# Mutations at a minibinder's interface with an AlpA family regulator

One arginine stands out in the binding site on the AlpA family transcriptional regulator from Acinetobacter. It projects from a strand, close to a phenylalanine and several lysines, and meets two helices of an 87-residue minibinder.

Target sequence: MNLPKYIQEKVITSAPASPEKIHICKTGKSAGQIRKFKAKPVRRGLLPITSKTLRLWVKQNKFPQPFSLNGLTVWESQTVLDWIEAHKHKASKNAK

Starting binder sequence: SNAFSNRLIDLMIEIGAEEYPSREALYNTVVRIASKYVPLSPSEIYRRVKEAYKQYLVDYREYLEAHGLEGVEEVEEAEAEAAAEDQ

Predicted starting complex, target first:
């Protein structure tokens, strides 16, 4: 599978499904408003980790640092792929 | 609360604001769509979109918390970033 040269966090991480639900807002100018948040299917990125885990790894210097490209936070895809290859056995066990 | 702000928030939900690559990409998209339907200048709509986005994040965080869904910390970070943008 060919990746774009630059990828964002959502290409790297995975997320569980979430249901469609109606929410009645409690605070701010929205108080009392009804919101219909959409259901989302499971998303499977390059790694079986959440966005929370990826952000923690970046903060701890355990994962390649992103950079800003025209206001977007991105990684070079090859850098991520190289990191994955180097950590193959470890990465498959860090599904949080 | 005001009707336009609520319309902007619902639009953000409809287009999947949480999936946008940046705040600027989201704002520009919402401004472009809203410009078709209101007699406000793009700069005035942009200002209102930024304020609506802050409330969208509050509403989305409340939703995630109320239903025990993942993502609360990410939304809290986005809230802080949006607030810092206005400083």

All structures and binding changes here are computational predictions, not laboratory measurements. Each variant is made from the incumbent, the best design so far, and its mutations are discarded unless stated otherwise. Mutated residues always belong to the binder.

## The strand face and its basic rim

The first variant is T29->H/Q55->E/Y60->K/A66->E. T29 has no steady target contact, while in helix 3, Q55 rests on target S30, Y60 lies against target F37, and A66 grazes target H23. Predicted affinity is essentially unchanged. E55 and E66 hydrogen-bond to the target's K29 backbone and H23, respectively. K60 still meets F37 but sits near target K40, where repulsion may offset the gains.

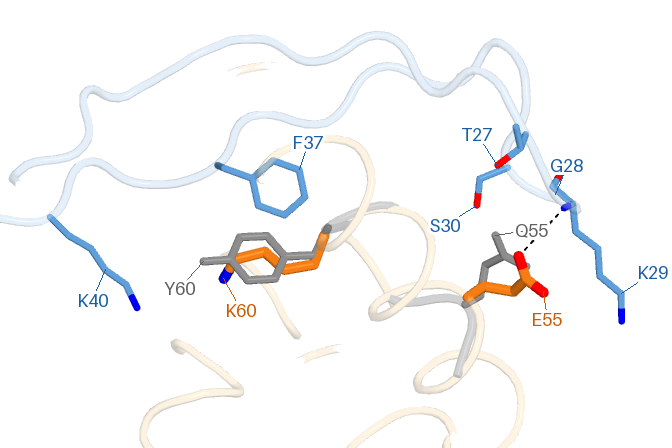
Q55->E/Y60->K near target K29, S30, F37 and K40, with old side chains gray, new ones orange and target residues blue. Only one of the repeated predictions is pictured each time, with dashes for its possible hydrogen bonds; the description keeps to bonds found in a majority of the models.

I9->Y/Y60->I changes the helix 1 isoleucine lying against the target arginine, R35, and the tyrosine on target F37. Predicted binding is much weaker, and the binder cannot be placed reliably. Added bulk at 9 or the lost ring at 60 could spoil the fit.

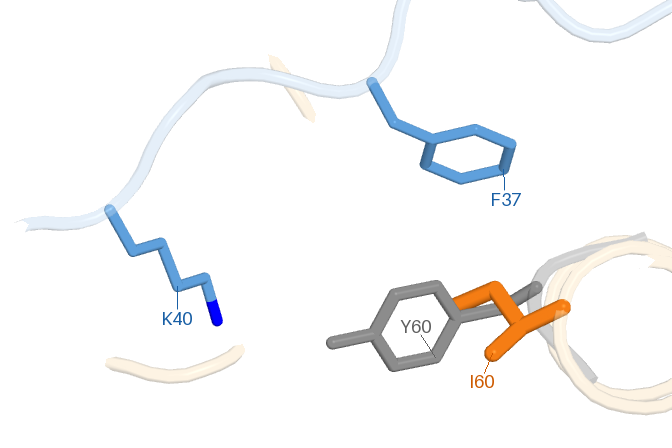
Y60->I overlaid on the incumbent's pose, with target F37 and K40.

E18->K/E77->K reverses two charges that form salt bridges, from a loop to target K40 and from helix 4 to target R55. The variant comes out far behind in the prediction, with no dependable pose. Lysines facing these basic residues would probably be repelled.

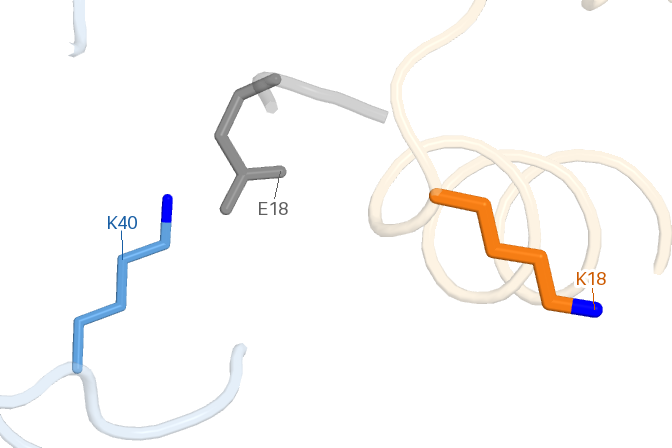
E18->K overlaid on the incumbent's pose, with target K40.

In Q55->N/Y63->W, the glutamine on target S30 shortens, and a larger ring replaces the tyrosine that touches target H23 and F37 and hydrogen-bonds to the target's P19 backbone. Predicted affinity is lower. The new contacts are uncertain, though tryptophan may fit poorly between the target's rings.

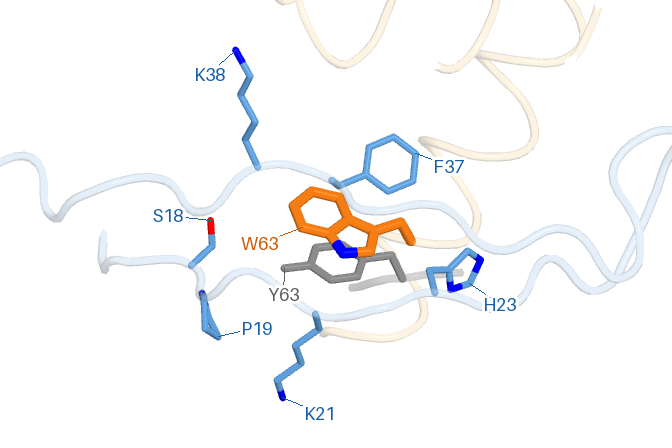
Y63->W with target P19, K21, H23 and F37.

S1->E/E73->S alters the N-terminal residue, which has no steady partner, and a helix 4 glutamate resting on target K52. Binding is predicted to be weaker. No clear pose emerges, but removing an acid beside a lysine is a plausible cost.

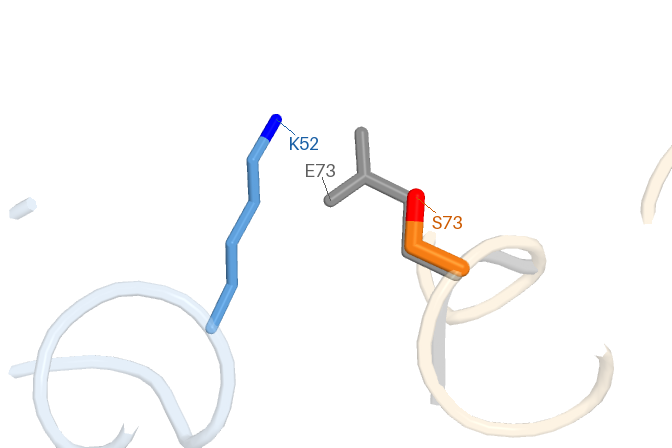
E73->S overlaid on the incumbent's pose, with target K52.

P21->Y/D59->E replaces a loop proline on target L72 and lengthens a helix 3 aspartate. On the target, that aspartate touches C25, hydrogen-bonds to S30 and pairs with R35. The variant falls behind in the prediction and its placement is uncertain. The longer acid may overshoot its partners, or the loop may need proline's rigidity.

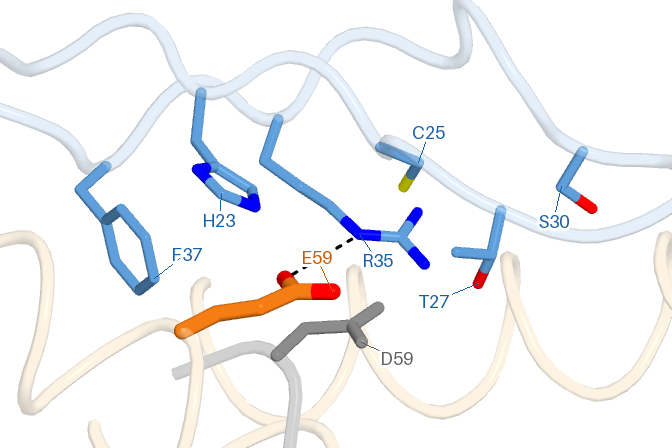
D59->E with target C25, S30 and R35.

## Helix 3, its following loop and helix 1

L69->Y puts a ring at a loop position touching target S18. Predicted affinity stays about level. The tyrosine reaches target P19 as well, so extra contact at this edge apparently adds little.

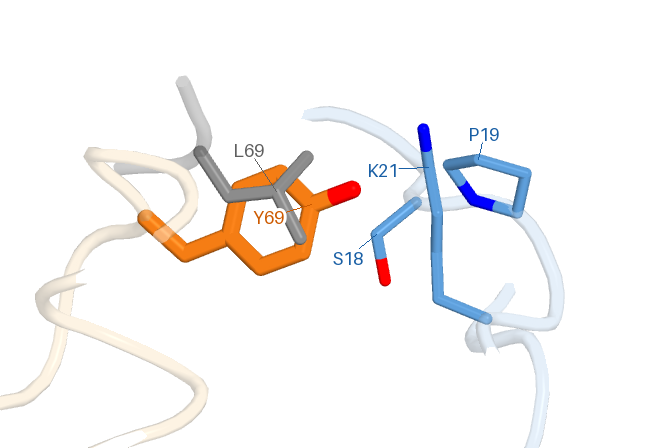
L69->Y with target S18, P19 and K21.

D10->R/E62->V/L69->A/E74->D spans the interface. D10 pairs with target R35, E62 hydrogen-bonds to the target's K26–T27 loop, L69 touches target S18, and E74 meets target S51 and K52. Predicted binding is far weaker, without a reliable pose. An arginine facing R35 and a valine side chain unable to hydrogen-bond are both likely liabilities, though neither is tested alone.

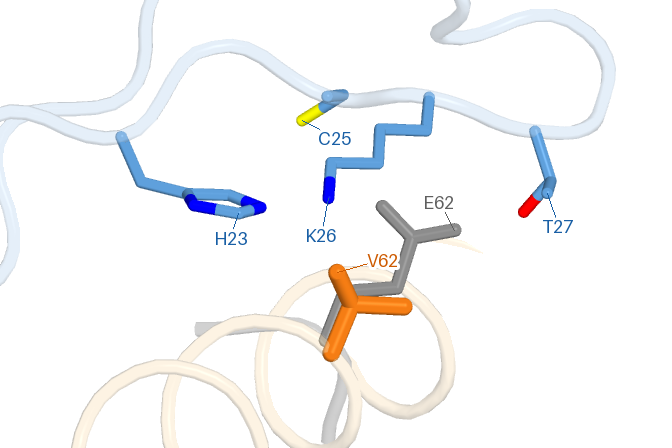
E62->V overlaid on the incumbent's pose, with target H23, K26 and T27.

D59->Y changes only the aspartate that engages target C25, S30 and R35. Affinity is predicted to be much lower. The bound arrangement is unresolved, but tyrosine cannot supply the salt bridge. Together with the glutamate variant, this suggests a preference for a short acid.

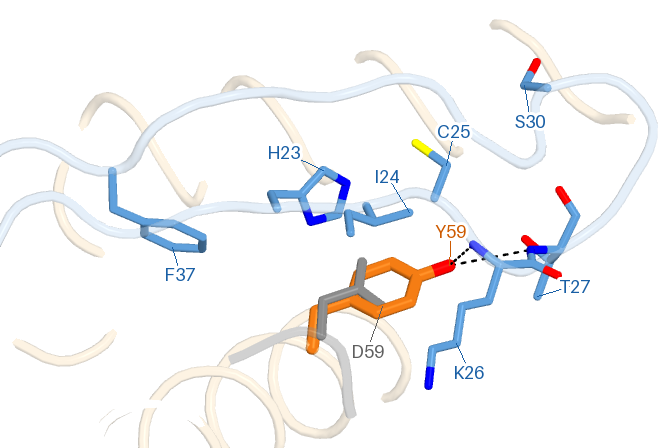
D59->Y with target H23, C25, S30 and F37.

I13->L/E70->D makes two conservative changes, in helix 1 against target R35 and F37 and in the loop against target P16. It comes out far ahead in the prediction and becomes the incumbent. L13 keeps the same partners, whereas D70 now lies on target T50 and S51 and hydrogen-bonds to the backbone of S51 and K52. Aspartate suits the exposed amides at the start of a helix, which may explain the gain, although leucine could also contribute.

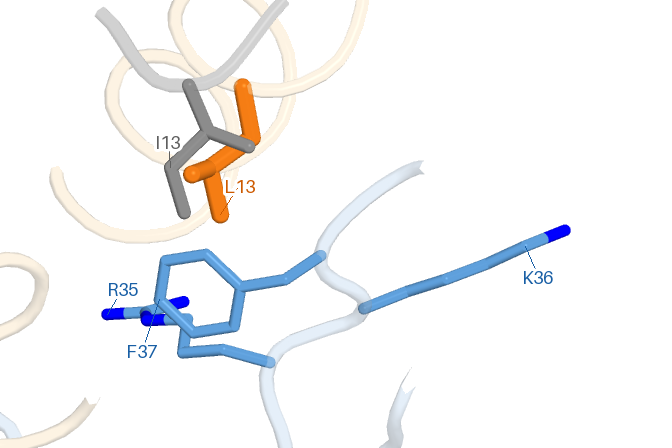
I13->L with target R35, K36 and F37.

## The acidic loop and neighboring helices

E19->M removes a loop carboxylate that, in this incumbent, pairs with target K10. Predicted binding is much weaker. Methionine merely brushes target K38, suggesting that a hydrophobic chain cannot substitute for charge here.

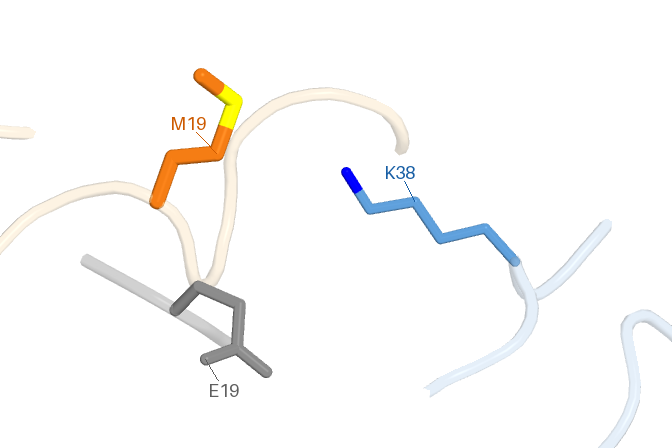
E19->M with target K38, the old binder overlaid on the new pose.

In E18->D/Y63->F/E73->M/E74->S, the original E18 and E74 pair with target K40 and K10, respectively. Y63 lies against target K21, H23 and F37, and E73 against target K52 and R55. The prediction puts this variant far behind, with no trustworthy pose. Losing two acids near basic residues may be responsible, but the four effects cannot be separated.

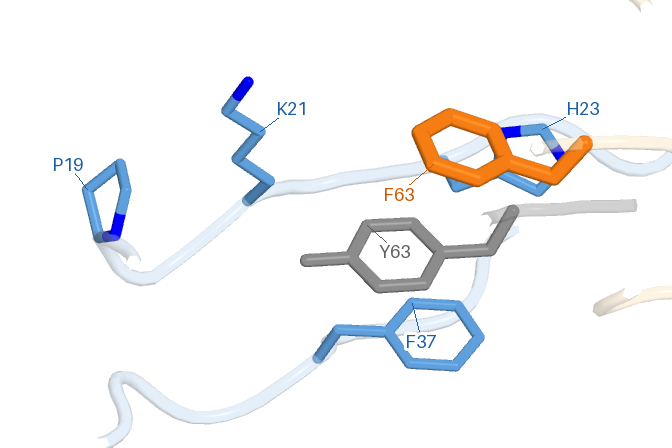
Y63->F overlaid on the incumbent's pose, with target K21, H23 and F37.

I9->L moves the branch point of a side chain resting on target R35. Predicted affinity is far lower. The binder has no reliable placement, so contacts cannot explain this large response to a small change.

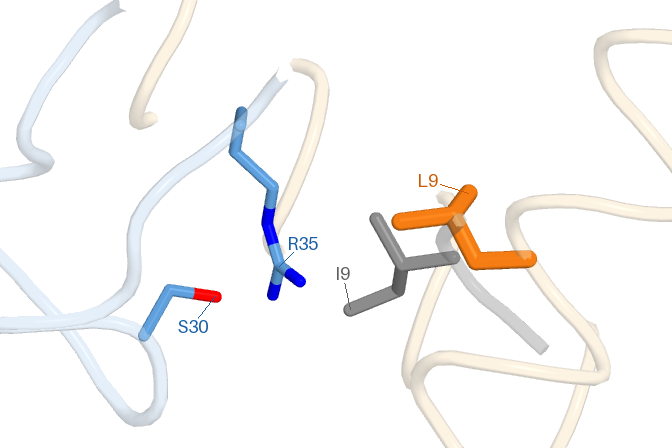
I9->L overlaid on the incumbent's pose, with target S30 and R35.

E18->Q/E19->Q neutralizes the loop acids paired with target K40 and K10 while preserving their size. Predicted binding is weaker. Neither glutamine holds a steady contact, which points to charge as the loop's anchor.

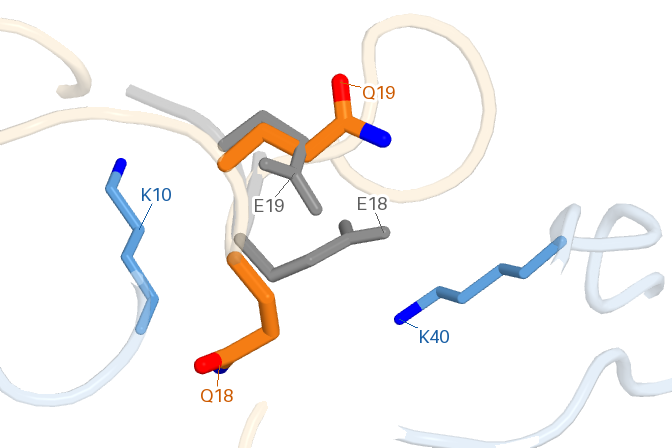
E18->Q/E19->Q with target K10 and K40.

## Contacts around the central arginine and flanking lysines

H67->E replaces a helix 3 histidine lying against target K21. Predicted affinity is higher, and the mutation is carried forward. Glutamate keeps the contact and adds a salt bridge to that lysine, the likely source of the gain.

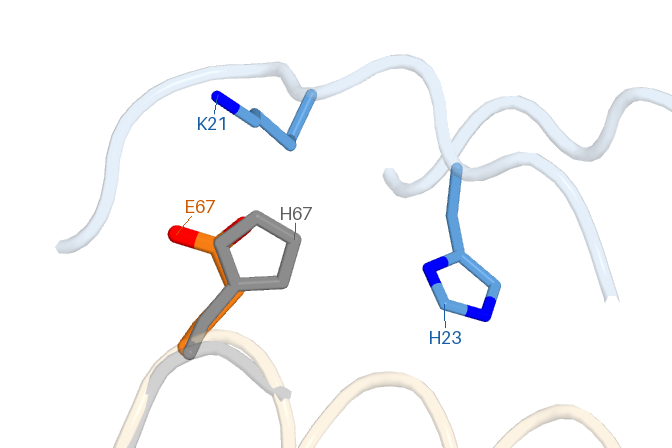
H67->E with target K21 and H23.

L13->E/E18->W/D59->W/E77->D alters the leucine on target R35 and F37, along with the acids paired with target K40, R35 and R55. It lands far behind in the prediction. E13 pairs with K40 and D77 retains R55, but the salt bridges from positions 18, 19 and 59 disappear. W59 still touches target C25, S30 and R35, so packing alone seems insufficient.

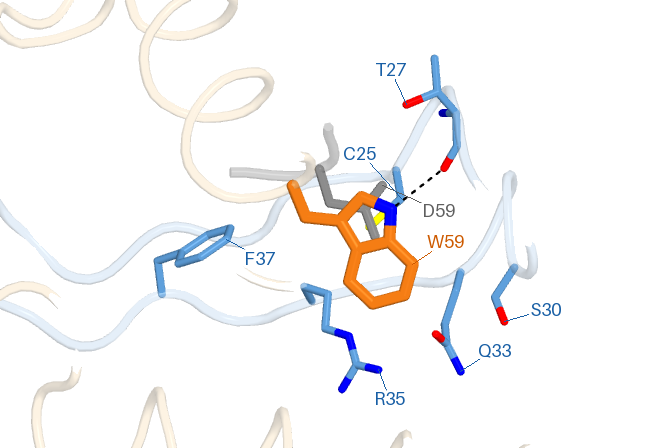
D59->W with target C25, T27, S30 and R35.

L13->I/A25->E/Q55->E/D70->E restores two starting residues and adds two acids. L13 touches target R35 and F37, A25 has no steady partner, Q55 meets target K29 and S30, and D70 bonds to the target's S51–K52 backbone. Binding is predicted to be much weaker. I13 keeps its partners and E55 bonds to the K29 backbone, but E70 only touches target T50, and the binder's E19 and E67 each lose a salt bridge. This supports a role for aspartate at 70 without isolating it.

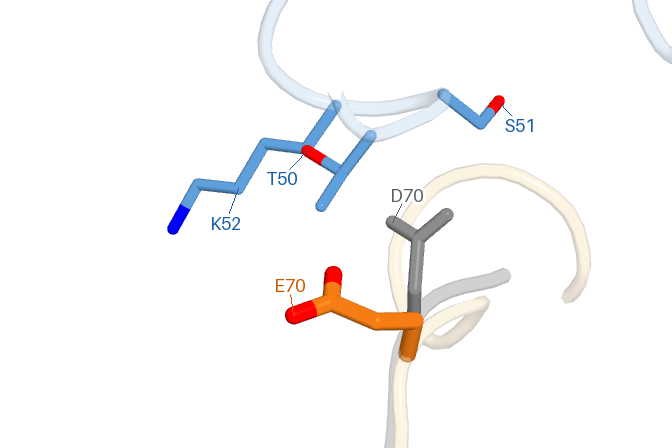
D70->E with target T50, S51 and K52.

I9->L/E18->D/T29->A/E74->W changes the isoleucine on target R35, the glutamate paired with target K40, a threonine without steady contact, and a glutamate near the target's own E9. The variant comes out ahead in the prediction, and all four mutations are kept. L9 stays on R35, D18 pairs with both target K10 and K40, A29 has no steady partner, and W74 grazes target R55. The double pairing and relief of repulsion from E9 may both help. Yet I9->L alone, and E18->D in other company, previously gave much weaker predicted binding, so their effects appear to depend on context.

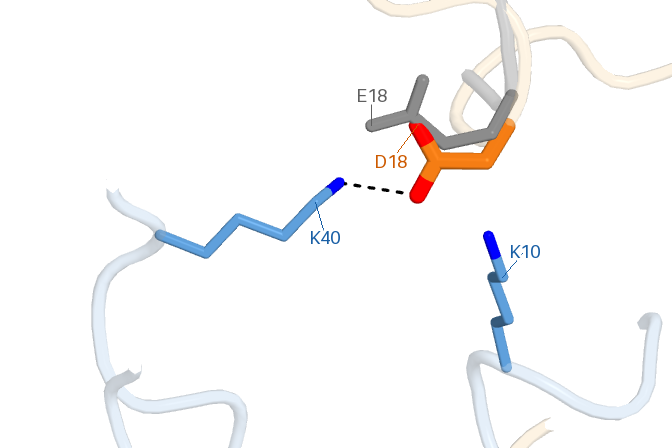
E18->D with target K10 and K40.

## The assembled interface

This last incumbent is the best design overall. It carries I9->L/I13->L/E18->D/T29->A/H67->E/E70->D/E74->W, with a confidently modelled interface and much higher predicted affinity than the start.

Final binder sequence: SNAFSNRLLDLMLEIGADEYPSREALYNAVVRIASKYVPLSPSEIYRRVKEAYKQYLVDYREYLEAEGLDGVEWVEEAEAEAAAEDQ

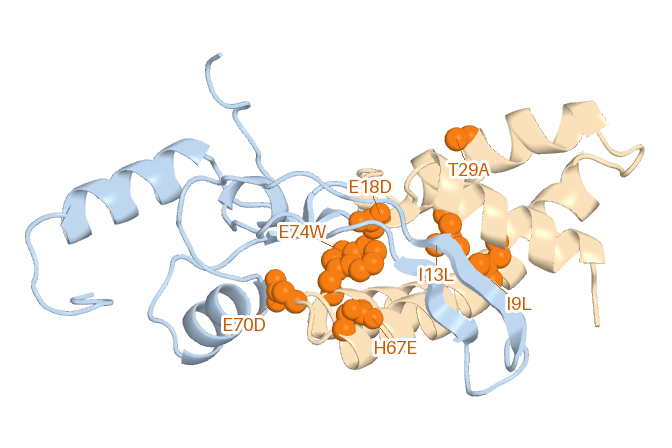
The final complex, with the target pale blue, the binder pale orange and side chains that differ from the start as orange spheres.

The predictions favor a binder that surrounds target R35 and F37 with aliphatic side chains at 9 and 13, aspartates at 10 and 59, and tyrosines at 60 and 63. Around this center they favor acids: at 18 and 19 for target K10 and K40, at 67 for target K21, and at 73 and 77 for target K52 and R55. Glutamate at 62 and aspartate at 70 add hydrogen bonds to the target's backbone. Single mutations support the acids at 19, 59 and 67, while the other preferences rest largely on modelled contacts and combined mutations.

The predictions disfavor neutralizing or reversing these acids and placing bulky rings at 59. Even conservative swaps beside R35 can shift predicted binding sharply, so each needs assessing in the design that will carry it.